The target was a rubrerythrin diiron-binding domain-containing protein from Thermotogota.

Target sequence: MIGPRDLLNIALRIESTGYSYYKNLTEKTEGETKALFERLAEQERDHSRKFKEILEKYEQDLNPSDEVLGYLEALAEISIFPKLEETPPDDLREAVRRAIEVEKDSIVFYSEILSYVPEKEPVQTIIDEEKKHLRDLLRLEV

Starting antibody Fv, numbered sequentially along each chain: VH: QITLKESGPTLVKPTQTLTLTCTVSGFSLTSYKVNWIRQPPGKALEWLGVISRGGSTYYNAAFMSRLTITKDNSKNQVVLTMNNMDPVDTATYYCARNERFIPGNLFDYWGQGTLVTVSS VL: DIQMTQSPSSLSASVGDRVTITCKASQDILINLAWYQQKPGKAPKLLIYDASFRFTGVPDRFSGSGYGTDFTFTISSLQPEDIATYFCQQHFSPSATFGQGTKLEIK

Folding the sequences together gives this model.
């Protein structure tokens, strides 16, 4: 059974995987595309630090309902974890499509936990940055 | 109570195939990944591979040509098969549960281990 | 593979001493570092994950810190039951790798 701590650990997993993913894309690309992936990687690194801080400070204060926990567990099991566990595509176009899917999932997941954290602004900032990631990826020509 | 227990032969001849069974209790194999890790005498731990909740496997590249991990969810068993054993494969073999939500492979509960000796 | 290098390889200390062990990763692993205790003849036990979080039931004297490539494990006041080998493990990559370990003895 999933607990409140697990929600923040899932967020850390999403962000750590994203950092590794964008760093790898940076090594395979040039110019403005490389610069984008470097920026995305650094922001994922920063988000990982922020979620860790929230977990350290507020773990005991999280109290989502069993219904919400069950929904978020199902979202993670069915949609998020399979994408995080798959081997990253070698093809850049496919790799970008996968990143777009993960950015959408992260926005949904983080939006749901926003209601349960005592300090909402750090999580809202991360959500806004993930939305910008999504826009930048959708504009990318590959 | 969460437990894992390794069982199988303790002595194997060179070139033979090793089969070890990890029997788990206190959690479901449909909810947690299980890993195999070994420790040669006096040496560092070596991760061998993992079987996911859904049955997909991922292996350490150094061993993948000789290694198969399977499971039976209803029997609570995870099976390691390692072909073409050599004396350098002498080690204590552990199965370990992967923490469910923390990034990467993190081993929250371990079996007691079983020493497998490979000698002629 | 991501190489993990521990220092020192062995250490002798007295009961009550503060003990520090370091671990260096060959690449940036963010906070994705764990510390394990392995007592003689026993399986490893998880102590610390995500660089600084204590696992369930781990005493407060055990702590961890670090980010990126350089990590530190500390026992604030050494107890007789802390005789063990301690090792780090990166949990950043699916292919887990371990430090070579630090053998801790009581003087």
């Amino acid at each position: 059974m999933i607990g409140p701590r697990d929600l923040l650990n899932i967020a850390l997993r999403i962000e750590s995987t994203g950092y590794s993913y964008y760093k790898n894309l940076t090594e395979k690309t040039e110019g403005e595309t490389k610069a984008l992936f470097e920026r995305l990687a650094e922001q994922e690194r920063d988000h990982s630090r922020k979620f860790k801080e929230i977990l350290e400070k507020y773990e005991q204060d999280l109290n989502p309902s069993d219904e919400v926990l069950g929904y978020l567990e199902a979202l993670a099991e069915i949609s998020i974890f399979p994408k995080l566990e798959e081997t990253p595509p070698d093809d850049l176009r496919e790799a970008v499509r996968r990143a777009i899917e993960v950015e959408k999932d992260s926005i949904v997941f983080y939006s749901e936990i926003l209601s349960y954290v005592p300090e909402k602004e750090p999580v809202q900032t991360i959500i806004d940055e993930e939305k910008k990631h999504l826009r930048d990826l959708l504009r990318l020509e590959v | 109570q969460i437990t894992l227990k390794e069982s199988g032969p303790t002595l194997v001849k060179p070139t033979q195939t090793l089969t070890l069974t990890c029997t788990v209790s206190g959690f479901s194999l449909t909810s947690y990944k299980v890993n195999w890790i070994r420790q040669p005498p006096g040496k560092a731990l070596e991760w061998l591979g993992v079987i996911s909740r859904g049955g997909s496997t991922y292996y350490n590249a150094a061993f993948m040509s000789r290694l198969t991990i399977t499971k039976d969810n209803s029997k609570n068993q995870v099976v390691l098969t390692m072909n073409n054993m050599d004396p350098v494969d002498t080690a204590t073999y552990y199965c370990a549960r992967n923490e469910r939500f923390i990034p990467g492979n993190l081993f929250d509960y371990w079996g007691q281990g079983t020493l497998v000796t490979v000698s002629s | 593979d991501i190489q993990m290098t521990q220092s020192p390889s062995s250490l002798s200390a007295s009961v009550g001493d503060r003990v520090t062990i370091t671990c260096k990763a060959s690449q940036d692993i963010l906070i994705n570092l764990a510390w394990y205790q392995q007592k003689p003849g026993k399986a490893p036990k998880l102590l610390i994950y995500d660089a600084s979080f204590r696992f369930t039931g781990v005493p407060d004297r055990f702590s961890g810190s670090g980010y990126g490539t350089d990590f530190t494990f500390t026992i604030s006041s050494l107890q007789p039951e802390d005789i063990a080998t301690y090792f780090c493990q990166q949990h950043f990559s699916p292919s887990a790798t371990f430090g070579q370990g630090t053998k801790l003895e009581i003087k």

All structures and binding effects described here were computed and would need confirming by experiment.

Step 1 changed I to E at light position 31 and F to W at light position 92. The isoleucine had rested against target L12 and K52, and the phenylalanine against target Y19 and S20. Predicted binding was worse than that of the starting design, which remained the reference. No reliable binding pose emerged. A charge beside target L12 or an oversized ring at light position 92 could have been responsible.

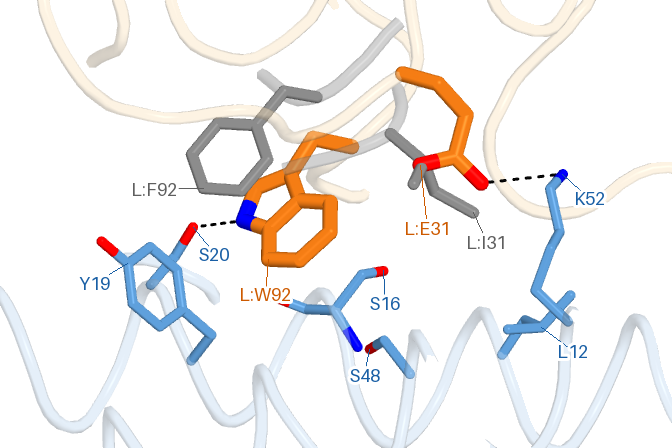
Light F92W and I31E with target L12, S16, Y19, S20, S48 and K52, showing old side chains in gray, new ones in orange and target residues in blue. Each close-up shows one of several predicted models, with close polar atoms joined by dashes; some don't hold up in repeat predictions, and the text doesn't count them.

Step 2 changed K to V at heavy position 33, near the like-charged target R13, and F to M at light position 92, against target Y19 and S20. The modelled binder appeared to underperform the reference and could not be placed with confidence. Losing the aromatic ring may have outweighed any relief of charge repulsion.

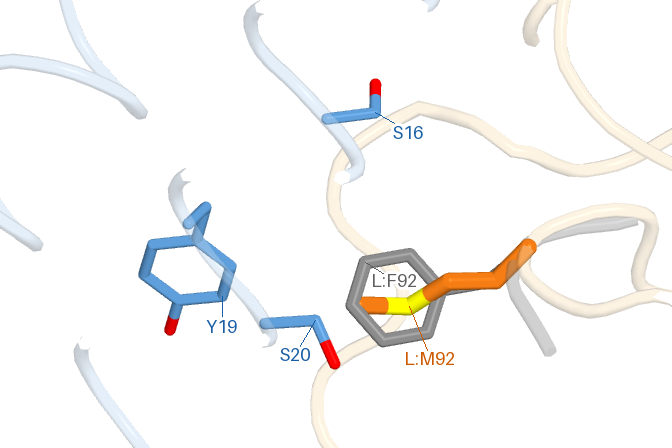
Light F92M, overlaid on the earlier pose, with target S16, Y19 and S20.

Step 3 changed R to H at heavy position 53, which had formed a salt bridge with target E77, and L to W at light position 30, which had contacted target S16, Y19 and R45. Carrying both, the binder was predicted to be impaired relative to the reference. Its placement was uncertain, perhaps because tryptophan was too bulky for the leucine's site.

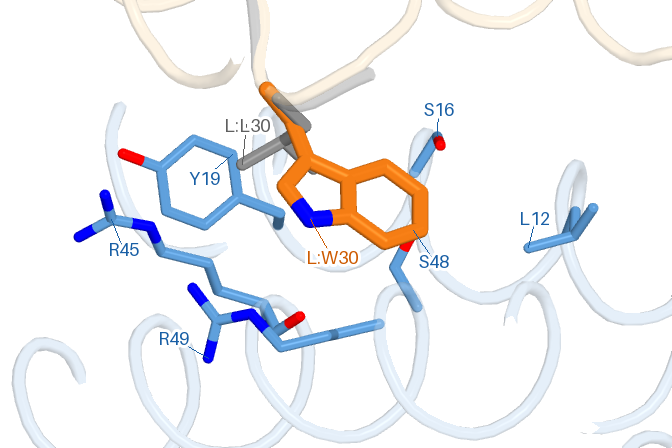
Light L30W, overlaid on the earlier pose, with target L12, S16, Y19 and R45.

Step 4 assessed S to G at light position 52, where serine had hydrogen-bonded to target K52 and E56. The variant underperformed the reference in the prediction and had no dependable pose. Glycine lacks a hydroxyl and makes the backbone more flexible, either of which could have weakened this polar contact.

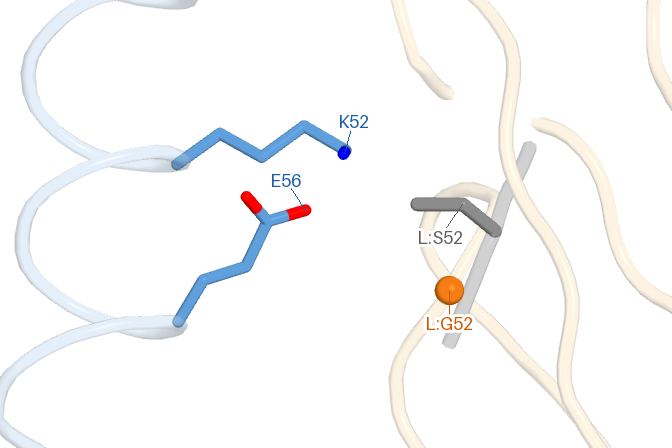
Light S52G with target K52 and E56.

Step 5 changed R to P at heavy position 100. The arginine had made salt bridges to target E73 and E77 and a backbone hydrogen bond to target R13. The binder's predicted hold loosened relative to the reference, and its position was unresolved. Proline has no positive charge and restricts the backbone, so it probably compromised both kinds of interaction.

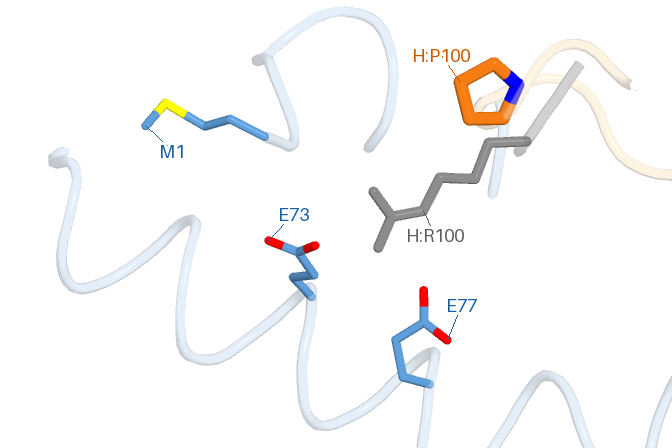
Heavy R100P, overlaid on the earlier pose, with target M1, E73 and E77.

Step 6 changed P to G at heavy position 103, which had lain against target L12, R13 and S16, and I to L at light position 31, against target L12 and K52. The computed outcome was a large improvement, and this variant became the reference. Light L31 kept both partners, whereas heavy G103 only grazed target R13. Heavy R100 lost its bridge to target E77, and heavy F101 its contact with target F81. These contacts did not explain the gain, which may have reflected a freer heavy-chain loop or a better-fitting leucine.

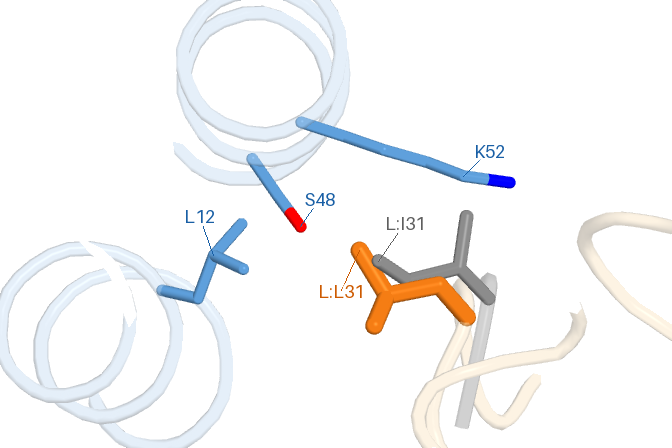
Light I31L with target L12, S48 and K52.

Step 7 changed R to H at heavy position 53, a salt-bridge partner of target E77, and P to V at light position 94, which had made no consistent contact. Predicted binding was better than that of the reference, and both substitutions were carried forward. Heavy H53 had no lasting partner, but the light V94 backbone and light S93 hydrogen-bonded to target E86. Heavy R100 regained target E77, and heavy F101 regained target F81. Replacing proline frees a backbone NH, which plausibly suited the glutamate, although neither substitution was tested alone.

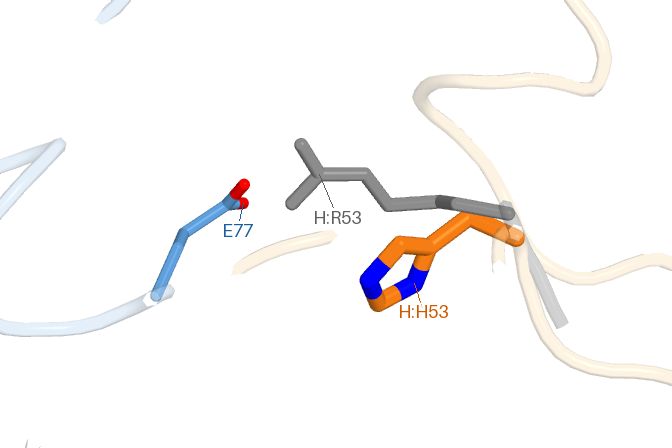
Heavy R53H with target E77.

Step 8 changed R to K at heavy position 100, which had engaged target R13, E73 and E77, and F to L at light position 53, which had covered target K52, L55 and E56. The modelled binder appeared roughly to match the reference, and neither substitution was kept. Lysine preserved the backbone bond and both salt bridges and also packed against target E77. Leucine retained target K52 and L55, while light D50 gained a backbone hydrogen bond to target K52. Conserving charge at one site and hydrophobicity at the other seemed sufficient.

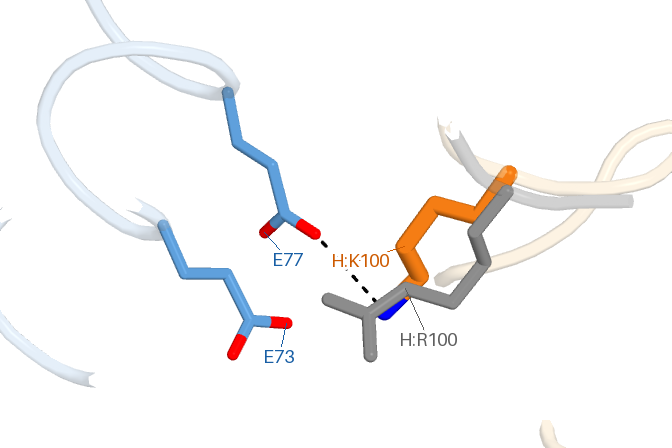
Heavy R100K with target E73 and E77.

Step 9 changed F to H at heavy position 101, nestled among target I2, D6, I10, E73 and F81, and F to N at light position 92, against target Y19 and S20. Carrying these, the binder was predicted to be severely impaired relative to the reference. It adopted a different pose, with histidine only brushing target K83 and E101, and asparagine target V108. Making both residues polar probably removed hydrophobic anchoring for the original orientation.

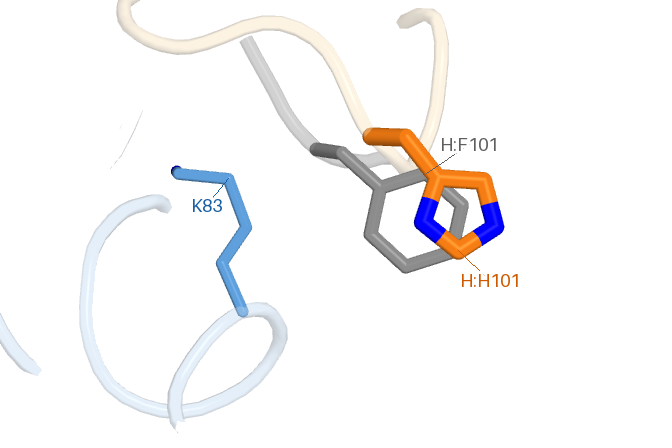
Heavy F101H with target K83, the old binder overlaid on the new pose.

Step 10 assessed L to F at light position 30, beside target S16, Y19 and R45, with F to Y at light position 53, beside target K52, L55 and E56. The variant fell far short of the reference in predicted binding and yielded no trustworthy pose. Both side chains grew, so crowding at either site was possible.

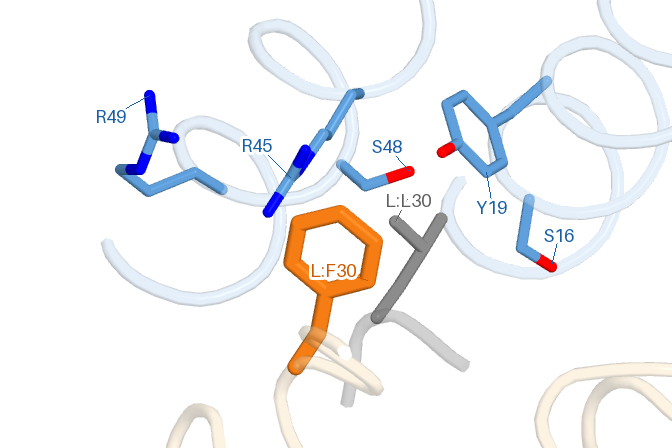
Light L30F with target S16, Y19, R45, S48 and R49.

Step 11 changed D to R at light position 28, where aspartate had touched target R45 and formed a salt bridge with it. The predicted hold became much looser than that of the reference, with no clear placement. An attractive charge pair had probably become a repulsive one.

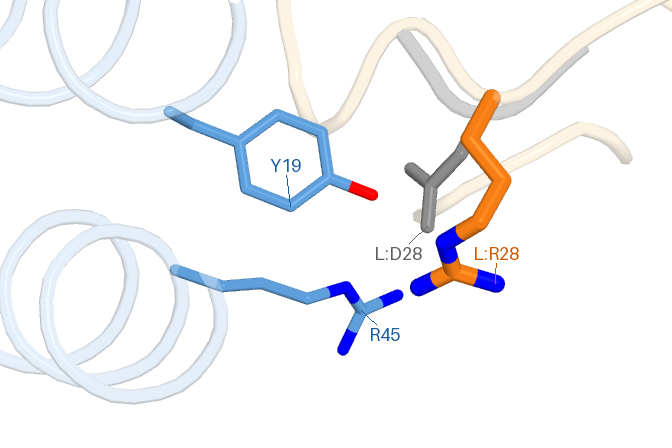
Light D28R, overlaid on the earlier pose, with target Y19 and R45.

Step 12 changed R to P at heavy position 100 in the current reference, where arginine still engaged target R13, E73 and E77. The computed outcome was a steep decline, without a reliable pose. Given that lysine had been tolerated, the position appeared to need a positive charge, a backbone free of proline's constraints, or both.

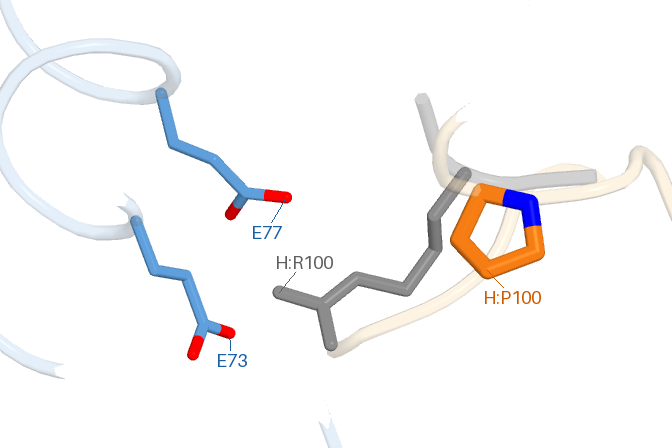
Heavy R100P, overlaid on the earlier pose, with target E73 and E77.

Step 13 changed F to T at light position 53, against target K52, L55 and E56, and F to N at light position 92, against target Y19 and S20. Predicted binding was worse than that of the reference. Threonine hydrogen-bonded to target K52, as did the light D50 backbone, while asparagine only skimmed target S20 and E86. The new bonds apparently did not repay the lost packing against target L55 and Y19.

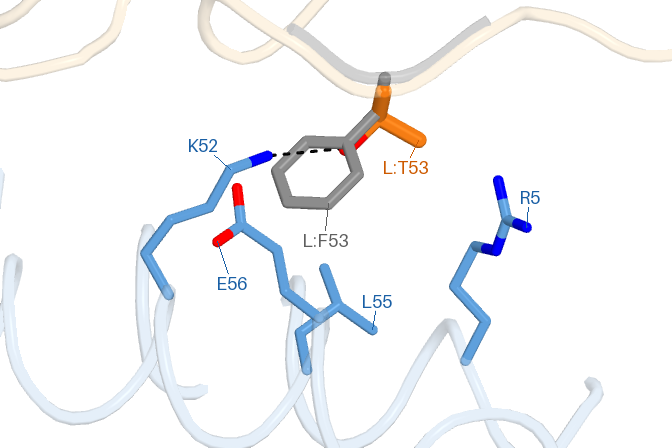
Light F53T with target R5, K52, L55 and E56.

Step 14 changed N to Q at heavy position 105, which had no persistent target contact. The modelled binder appeared to outbind the reference and replaced it. Glutamine made no persistent contact either, but heavy K33 no longer lay close to target R13. A small loop adjustment may have eased that repulsion, though no direct contact explained the gain.

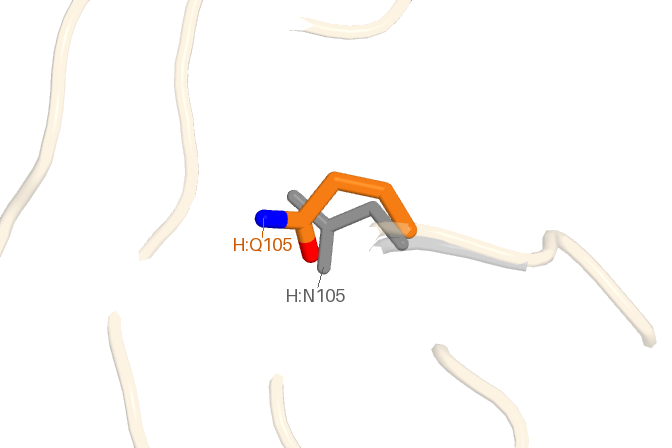
Heavy N105Q, with no target residue close enough to be drawn.

Step 15 changed I to L at heavy position 102, against target N9, and L to W at light position 30, against target S16, Y19 and R45. Carrying both, the binder was predicted to be greatly impaired relative to the reference, and its pose was uncertain. Every variant with an aromatic residue at light position 30 had fared worse, suggesting limited room, although each carried a second substitution.

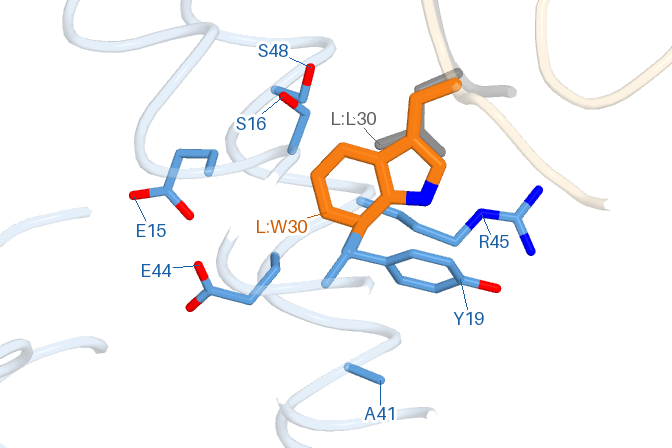
Light L30W with target E15, S16, Y19, A41, E44, R45 and S48.

The best design came from step 14 and was predicted to bind far better than the start, with a confidently modelled interface. It carried R to H at 53, P to G at 103 and N to Q at 105 in the heavy chain, and I to L at 31 and P to V at 94 in the light chain.

Final sequence: VH: QITLKESGPTLVKPTQTLTLTCTVSGFSLTSYKVNWIRQPPGKALEWLGVISHGGSTYYNAAFMSRLTITKDNSKNQVVLTMNNMDPVDTATYYCARNERFIGGQLFDYWGQGTLVTVSS VL: DIQMTQSPSSLSASVGDRVTITCKASQDILLNLAWYQQKPGKAPKLLIYDASFRFTGVPDRFSGSGYGTDFTFTISSLQPEDIATYFCQQHFSVSATFGQGTKLEIK

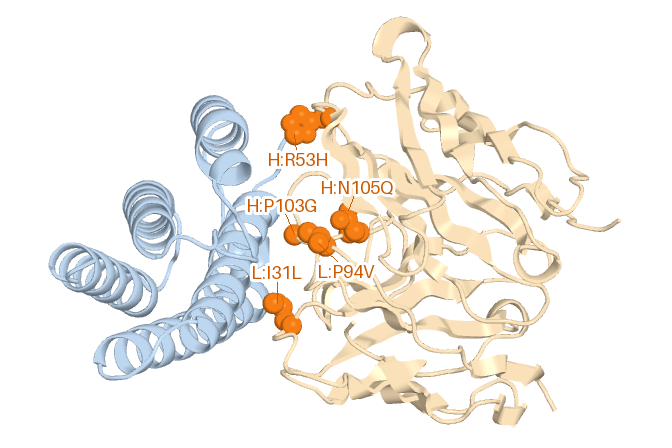
The final complex, with the target in pale blue, the binder in pale orange and side chains that differ from the start as orange spheres.

Overall, the predictions favored a positive side chain at heavy 100 facing target E73 and E77, and an acidic one at light 28 facing target R45. They favored hydrophobic packing from phenylalanine at heavy 101 and light 92, leucine at light 30 and 31, and phenylalanine or possibly leucine at light 53. The preferred polar contacts ran from serine at light 52 to target E56 and from light 93 and 94 to target E86, alongside glycine at heavy 103 and glutamine at heavy 105. Proline at heavy 100, arginine at light 28 and glycine at light 52 were each disfavored alone. Paired substitutions also argued against aromatic bulk at light 30, a negative charge at light 31 and polar replacements for the interface phenylalanines.